# Designing a minibinder for a MarR family regulator

The target is a DNA-binding MarR family transcriptional regulator from Streptosporangiales.

Target sequence: METRWLDDDEQRTWRAYLWTTRLLGDALDRQLQHDAGMPYTYYMILATLSEVPDRRMSMTDLAAQVYSSLSRLSHAVARLEERGWVRRSPHPDNRRVTMAELTGDGFAALAQAAPAHVEEVRRRLFDPLTGEQVAQLHGILRALWKGLDPEPGGAYPGVFGPEA

Starting binder sequence: MLSEAERRLFERLRREYPGQIEDAARLIRKAREEGDDEAVETYKEFFRQIARYLSGNARVAEALRKEAERLAQ

Predicted complex (target, then binder):
Amino acid sequence: METRWLDDDEQRTWRAYLWTTRLLGDALDRQLQHDAGMPYTYYMILATLSEVPDRRMSMTDLAAQVYSSLSRLSHAVARLEERGWVRRSPHPDNRRVTMAELTGDGFAALAQAAPAHVEEVRRRLFDPLTGEQVAQLHGILRALWKGLDPEPGGAYPGVFGPEA
Amino acid sequence: MLSEAERRLFERLRREYPGQIEDAARLIRKAREEGDDEAVETYKEFFRQIARYLSGNARVAEALRKEAERLAQ
Repeated sequence: METRWLDDDEQRTWRAYLWTTRLLGDALDRQLQHDAGMPYTYYMILATLSEVPDRRMSMTDLAAQVYSSLSRLSHAVARLEERGWVRRSPHPDNRRVTMAELTGDGFAALAQAAPAHVEEVRRRLFDPLTGEQVAQLHGILRALWKGLDPEPGGAYPGVFGPEA
Repeated sequence: MLSEAERRLFERLRREYPGQIEDAARLIRKAREEGDDEAVETYKEFFRQIARYLSGNARVAEALRKEAERLAQ
């Protein structure tokens, strides 16, 4: 089988996508560390837990939802526990399953960090785009997401929400 | 003025996410007790955003926010 090399437009688009998403991710992470004293990974764990029933998930489901290894997630959750923002406990019906739960203090920390983070997302991602470009981006991301076919993370309502 | 479908969705989400509603109410109540009006509005809007994501429906999200405010009384 011969390699299906990218054409000039595909090469430019692929490179632009990689570097743009990396720069955006770095900017959002720096903003959260500066304004909220937490890395983006911690914010995403808190946000994910805030959007599931009972504010808790198994560690396995949470790792799947935040696209992390169980080992990396366990390290992050331990740090979040030290801050009092997350608590771990055994599953009531299966003690071998560990649950991660967002505490009231964790919900408060997320709520306090969110306004500045939303402003940075608006500044970095949405302010440069027209409404038409936002709609086009949504459709592009939905097509890519479908092709990647990621495993759902338990009871999480999904990246595109109920309207997907 | 929720439709019947919206009312059913509101009631389902209220049953499934009582902890989030209670946490939002707790934050709003604490901010009110501290006299921090700006924080009150921030926490109301923060919770509405969660409710909007969960419901996919702006009217249901507003109803859920009003429920959290009622509990914060």

Every structure and binding outcome here is a computer prediction, not a laboratory measurement.

Round 1. Problem: Does the binder mutation I50->D help, hurt or make no difference? Solution: It hurts predicted binding badly. In the starting design, I50 on helix 3 rests against the target's F107. With aspartate there, no reliable bound arrangement emerges, probably because a charged group is costly to bury beside an aromatic ring. I50 stays.

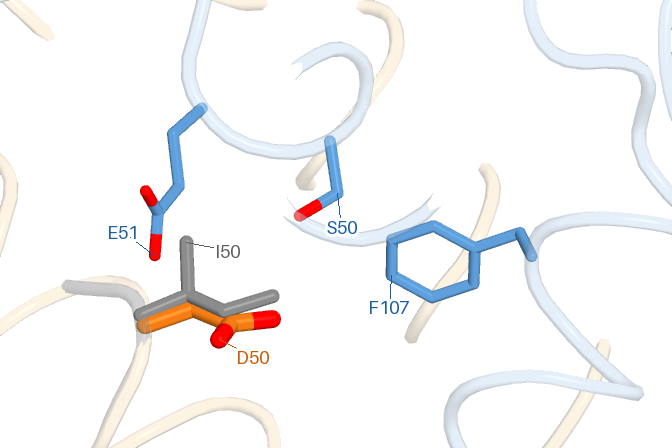
I50->D overlaid on the earlier pose, with the old side chain gray, the new one orange, and target residues S50, E51 and F107 blue. Only one of the repeated predictions is pictured each time, with dashes for its possible hydrogen bonds; the text counts only contacts that most of the models share.

Round 2. Problem: In what direction, if any, does L54->E move predicted binding? Solution: Downward. Leucine at this helix 3 position lies against the target's E51. Glutamate keeps the contact but brings two negative charges together, and the binder's Y53 loses its hydrogen bond to the backbone of target G158. A charged side chain seems a poor substitute here, so L54 remains.

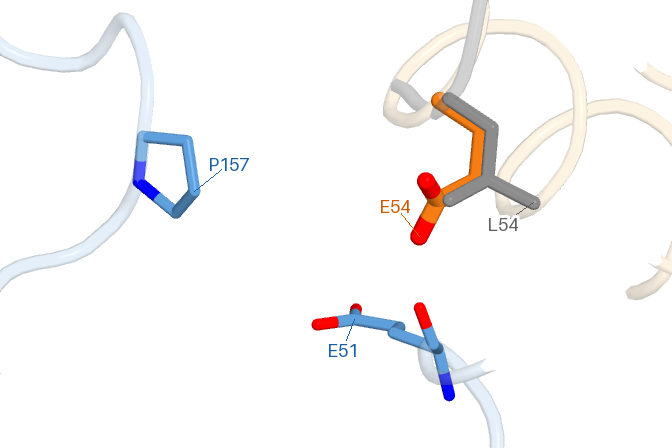
L54->E beside target residues E51 and P157.

Round 3. Problem: Does D23->V reduce the binder's hold on the target? Solution: No, the predicted hold becomes firmer. D23, on helix 2, forms a salt bridge with target R55 and touches target F107. Valine gives up the bridge but nestles against both, suggesting that nonpolar contact is worth more here than charge pairing. Elsewhere, binder Y43 gains contact with target A108, while binder T42, Y43 and L54 lose packing against target P115, Q112 and E51, respectively. V23 is carried forward.

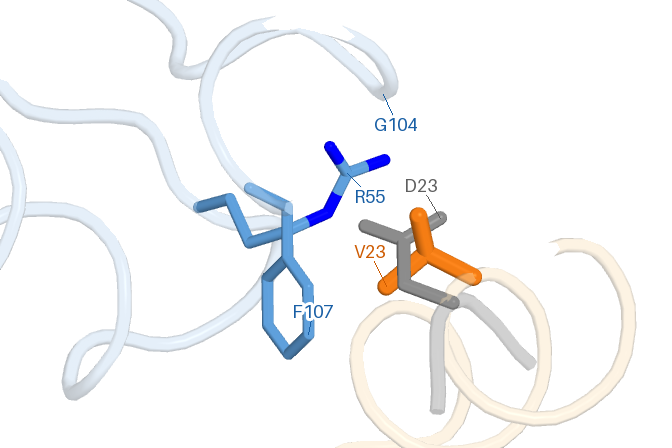
D23->V with target residues R55, G104 and F107.

Round 4. Problem: Does R26->E leave the target bound more firmly than the best design so far does? Solution: No, about as firmly, according to the prediction. This helix 2 arginine only grazes target G104, and glutamate makes no lasting contact. Such a peripheral location may explain why reversing the charge matters little. The mutation is not kept.

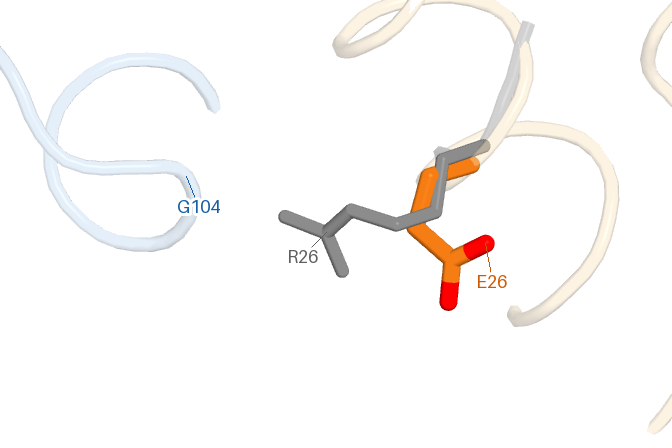
R26->E near target residue G104.

Round 5. Problem: Does predicted binding rise after G19->E? Solution: No, it falls steeply. G19, on helix 2, just brushes target R55. Glutamate instead meets target G104 and hydrogen-bonds to its backbone, and the binder shifts. Binder T42 regains target P115, but binder Y17, V23 and Y43 lose their packing with target V52, R55 and A108, respectively. The new bond apparently cannot repay that disruption, and the mutation is dropped.

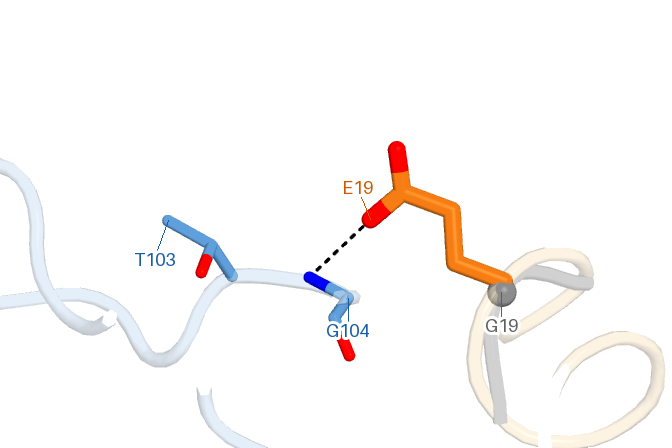
G19->E with target residues T103 and G104, the old binder overlaid on the new pose.

Round 6. Problem: Is Y43->W helpful, harmful or neutral? Solution: It is predicted to be very harmful. Y43, on helix 3, covers target A108 and A111 and hydrogen-bonds to target Q112. With tryptophan, the binder cannot be placed with confidence. The larger ring may be unable to reproduce tyrosine's combination of fit and hydrogen bonding. Y43 is retained.

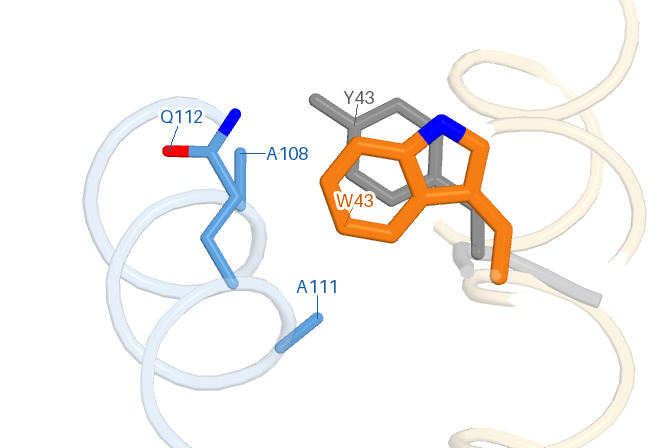
Y43->W with target residues A108, A111 and Q112.

Round 7. Problem: Which way, if at all, does L54->R move predicted binding? Solution: Sharply downward. In the best design so far, L54 only skims target E51, while arginine hydrogen-bonds to that residue's backbone. The contacts do not explain so large a loss. Both charges have now fared worse than leucine, which stays.

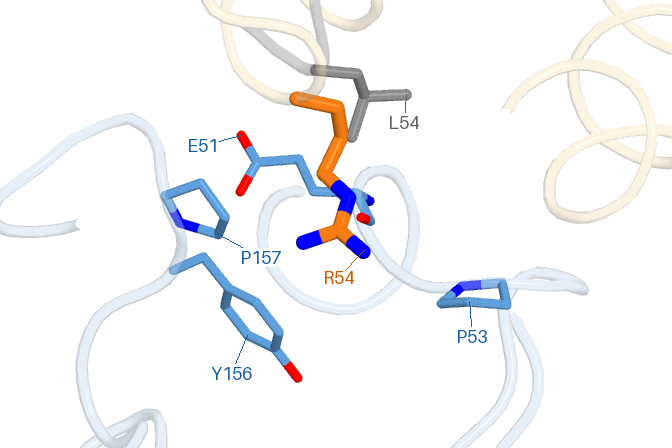
L54->R among target residues E51, P53, Y156 and P157.

Round 8. Problem: Does F46->Y loosen the binder's grip? Solution: Yes, the modelled grip weakens. Either ring at this helix 3 position sits against target F107, L110, A111 and A114. Since the partners are unchanged, a plausible cause is tyrosine's added hydroxyl, a polar group on a nonpolar patch. The binder keeps F46.

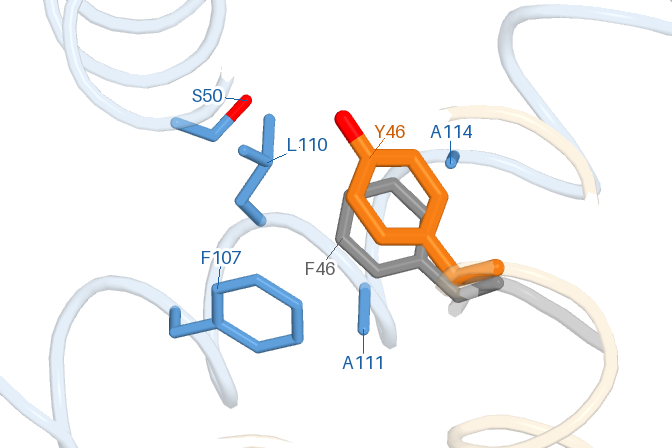
F46->Y with target residues F107, L110, A111 and A114.

Round 9. Problem: Is the target held more firmly with G19->S than by the best design so far? Solution: Yes, more firmly, as predicted. Where glycine hardly reaches target R55, serine hydrogen-bonds to it and also leans on target D54. A small, uncharged polar side chain seems well matched to this target loop. S19 joins the design.

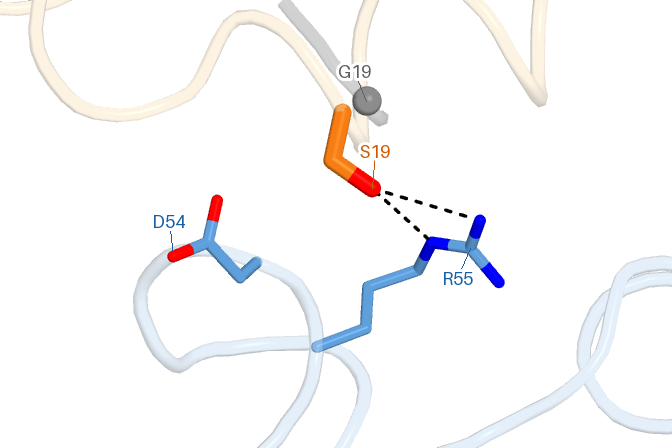
G19->S beside target residues D54 and R55.

Round 10. Problem: Does computed binding increase after Q20->T? Solution: No, it drops a long way. Q20, on helix 2, hydrogen-bonds to the backbone of target S50 and V52 and lies along target R55. Threonine makes only glancing contact with these and target F107, and is probably too short to replace glutamine's amide. Q20 stays.

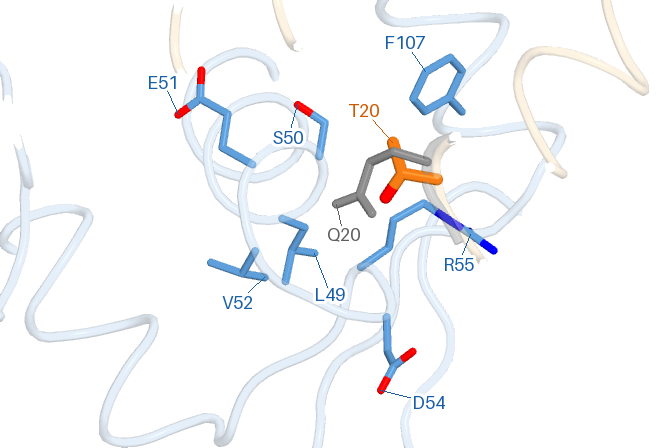
Q20->T with target residues including S50, V52, R55 and F107.

Round 11. Problem: Does L27->W help, hurt or change nothing? Solution: Its predicted effect is roughly neutral. L27, on helix 2, contacts target F107 and A108. Tryptophan keeps both and adds packing and a backbone hydrogen bond at target G104. Meanwhile, target F107 gains binder A24 as a partner but loses binder I50, so the changes may cancel. Leucine remains.

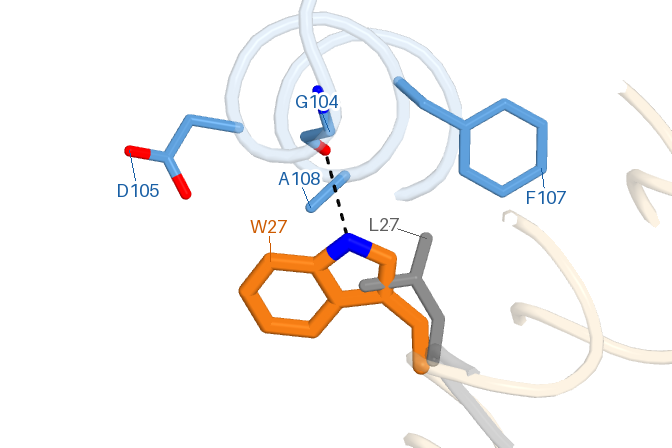
L27->W with target residues G104, D105, F107 and A108.

Round 12. Problem: In what direction, if any, do Y17->R and F46->W together move predicted binding? Solution: Far downward. Y17, in a binder loop, rests on target V52 and P53, while F46 covers the nonpolar patch around target L110. The double mutant has no dependable placement. Either the new charge or the extra bulk could be responsible, and this round cannot separate them. Neither is kept.

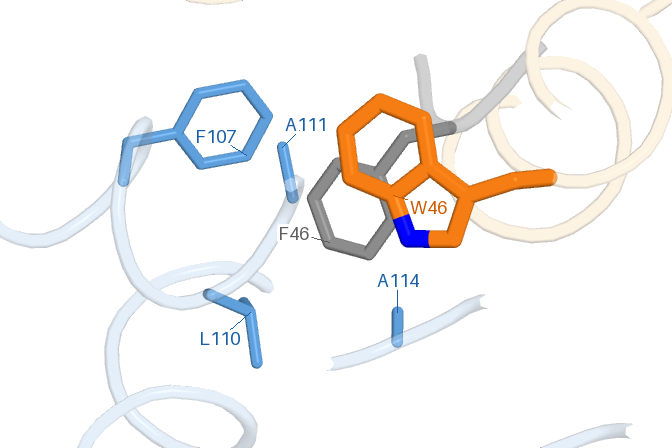
F46->W with target residues F107, L110, A111 and A114.

Round 13. Problem: Does Y43->T weaken the hold on the target? Solution: Yes, the predicted hold is greatly reduced. Tyrosine spans target A108, A111 and Q112, whereas threonine yields no convincing complex. With both a larger and a smaller replacement faring badly, the site appears to favor tyrosine's particular shape and reach. Y43 stays again.

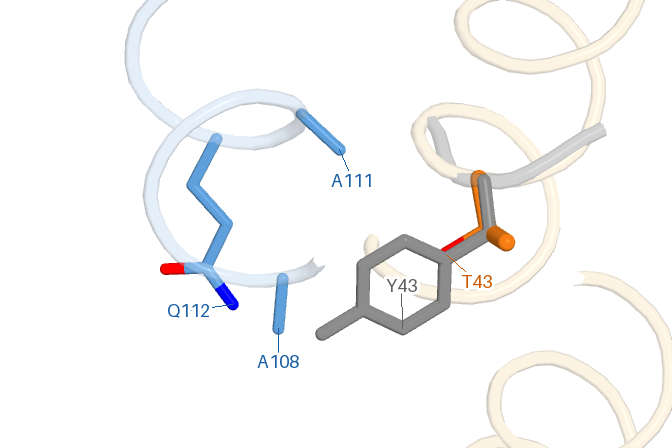
Y43->T overlaid on the earlier pose, with target residues A108, A111 and Q112.

Round 14. Problem: Do I50->L and A51->M together leave the target more firmly bound than the best design so far does? Solution: Yes, the modelled binding is firmer. On helix 3, leucine preserves isoleucine's contact with target F107 and adds target E51, which binder L54 also settles against again. Neither alanine nor methionine at binder position 51 touches the target steadily. Better packing may be the reason, but neither mutation is tested alone, so both are carried forward with shared credit.

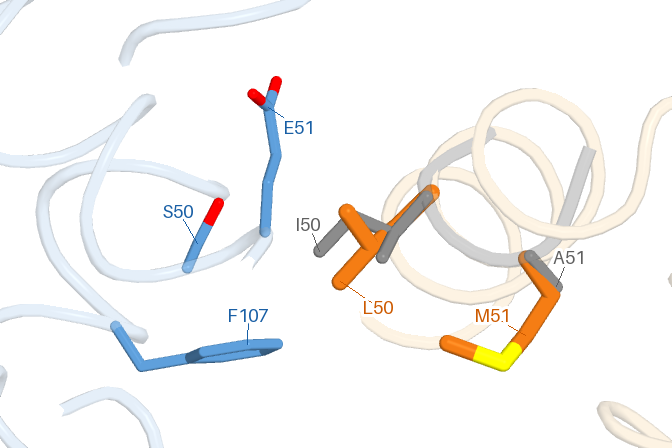
I50->L and A51->M with target residues S50, E51 and F107.

Round 15. Problem: Does predicted binding go up after S19->D? Solution: No, it goes down. Aspartate still touches target D54, but loses serine's hydrogen bond to target R55 and puts like charges side by side. Both effects probably contribute. S19 is retained.

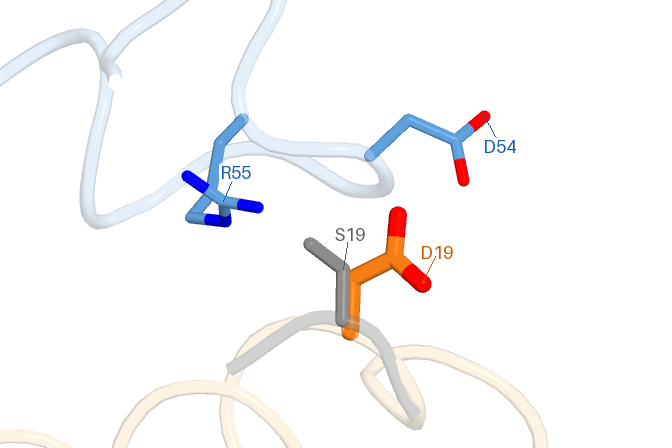
S19->D beside target residues D54 and R55.

Round 16. Problem: Is S19->G helpful, harmful or neutral? Solution: It harms predicted binding. Returning to glycine removes the packing on target D54 and the hydrogen bond to target R55, leaving only a faint touch on the latter. This supports the idea that serine's side chain is useful in itself, and it stays.

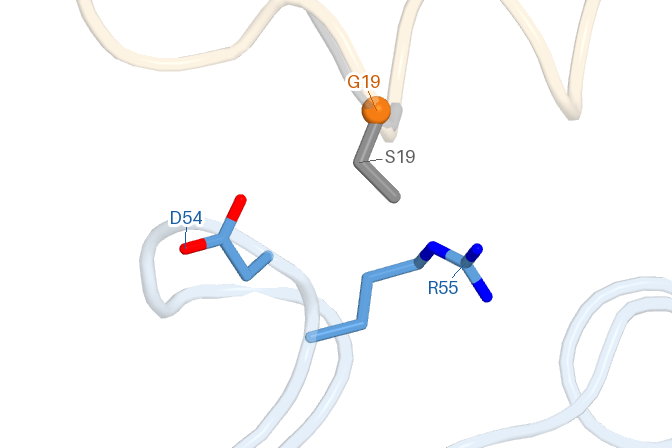
S19->G beside target residues D54 and R55.

The best design overall combines G19->S, D23->V, I50->L and A51->M. It is predicted to bind far better than the starting design, with a confidently modelled interface.

Final binder sequence: MLSEAERRLFERLRREYPSQIEVAARLIRKAREEGDDEAVETYKEFFRQLMRYLSGNARVAEALRKEAERLAQ

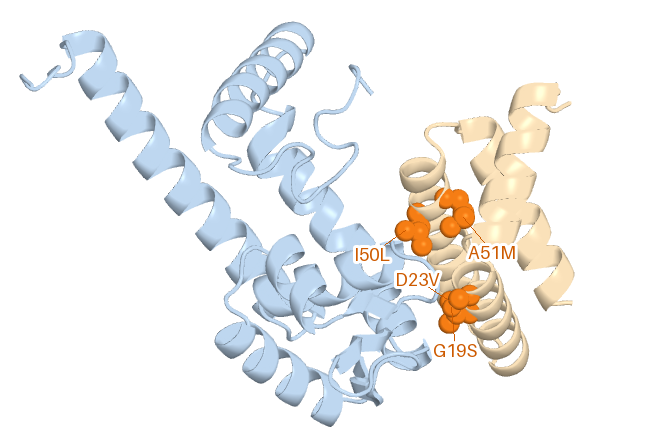
The final complex, with the target pale blue, the binder pale orange and the side chains that differ from the start as orange spheres.

So what does this target want from a binder? The predictions favor nonpolar cover for the target helix running through F107 to A114. Binder V23, L27, F46 and L50 surround target F107, with L50 tested only alongside M51. Binder Y43 extends that cover and hydrogen-bonds to target Q112.

Along the target's S50 to R55 stretch, they favor uncharged hydrogen bonders of suitable length: serine at binder position 19 and glutamine at 20. Binder Y17, Y53 and L54 add packing there. Glutamate at binder position 26 and tryptophan at 27 are tolerated without a clear predicted gain.

The changes the predictions disfavor in the binder are acidic residues at 19 and 50, either charge at 54, a shorter side chain at 20, an added hydroxyl at 46, and a larger or smaller substitute for Y43. Throughout, they reward an extra hydrogen bond less reliably than one might expect, so each is best judged together with the packing around it.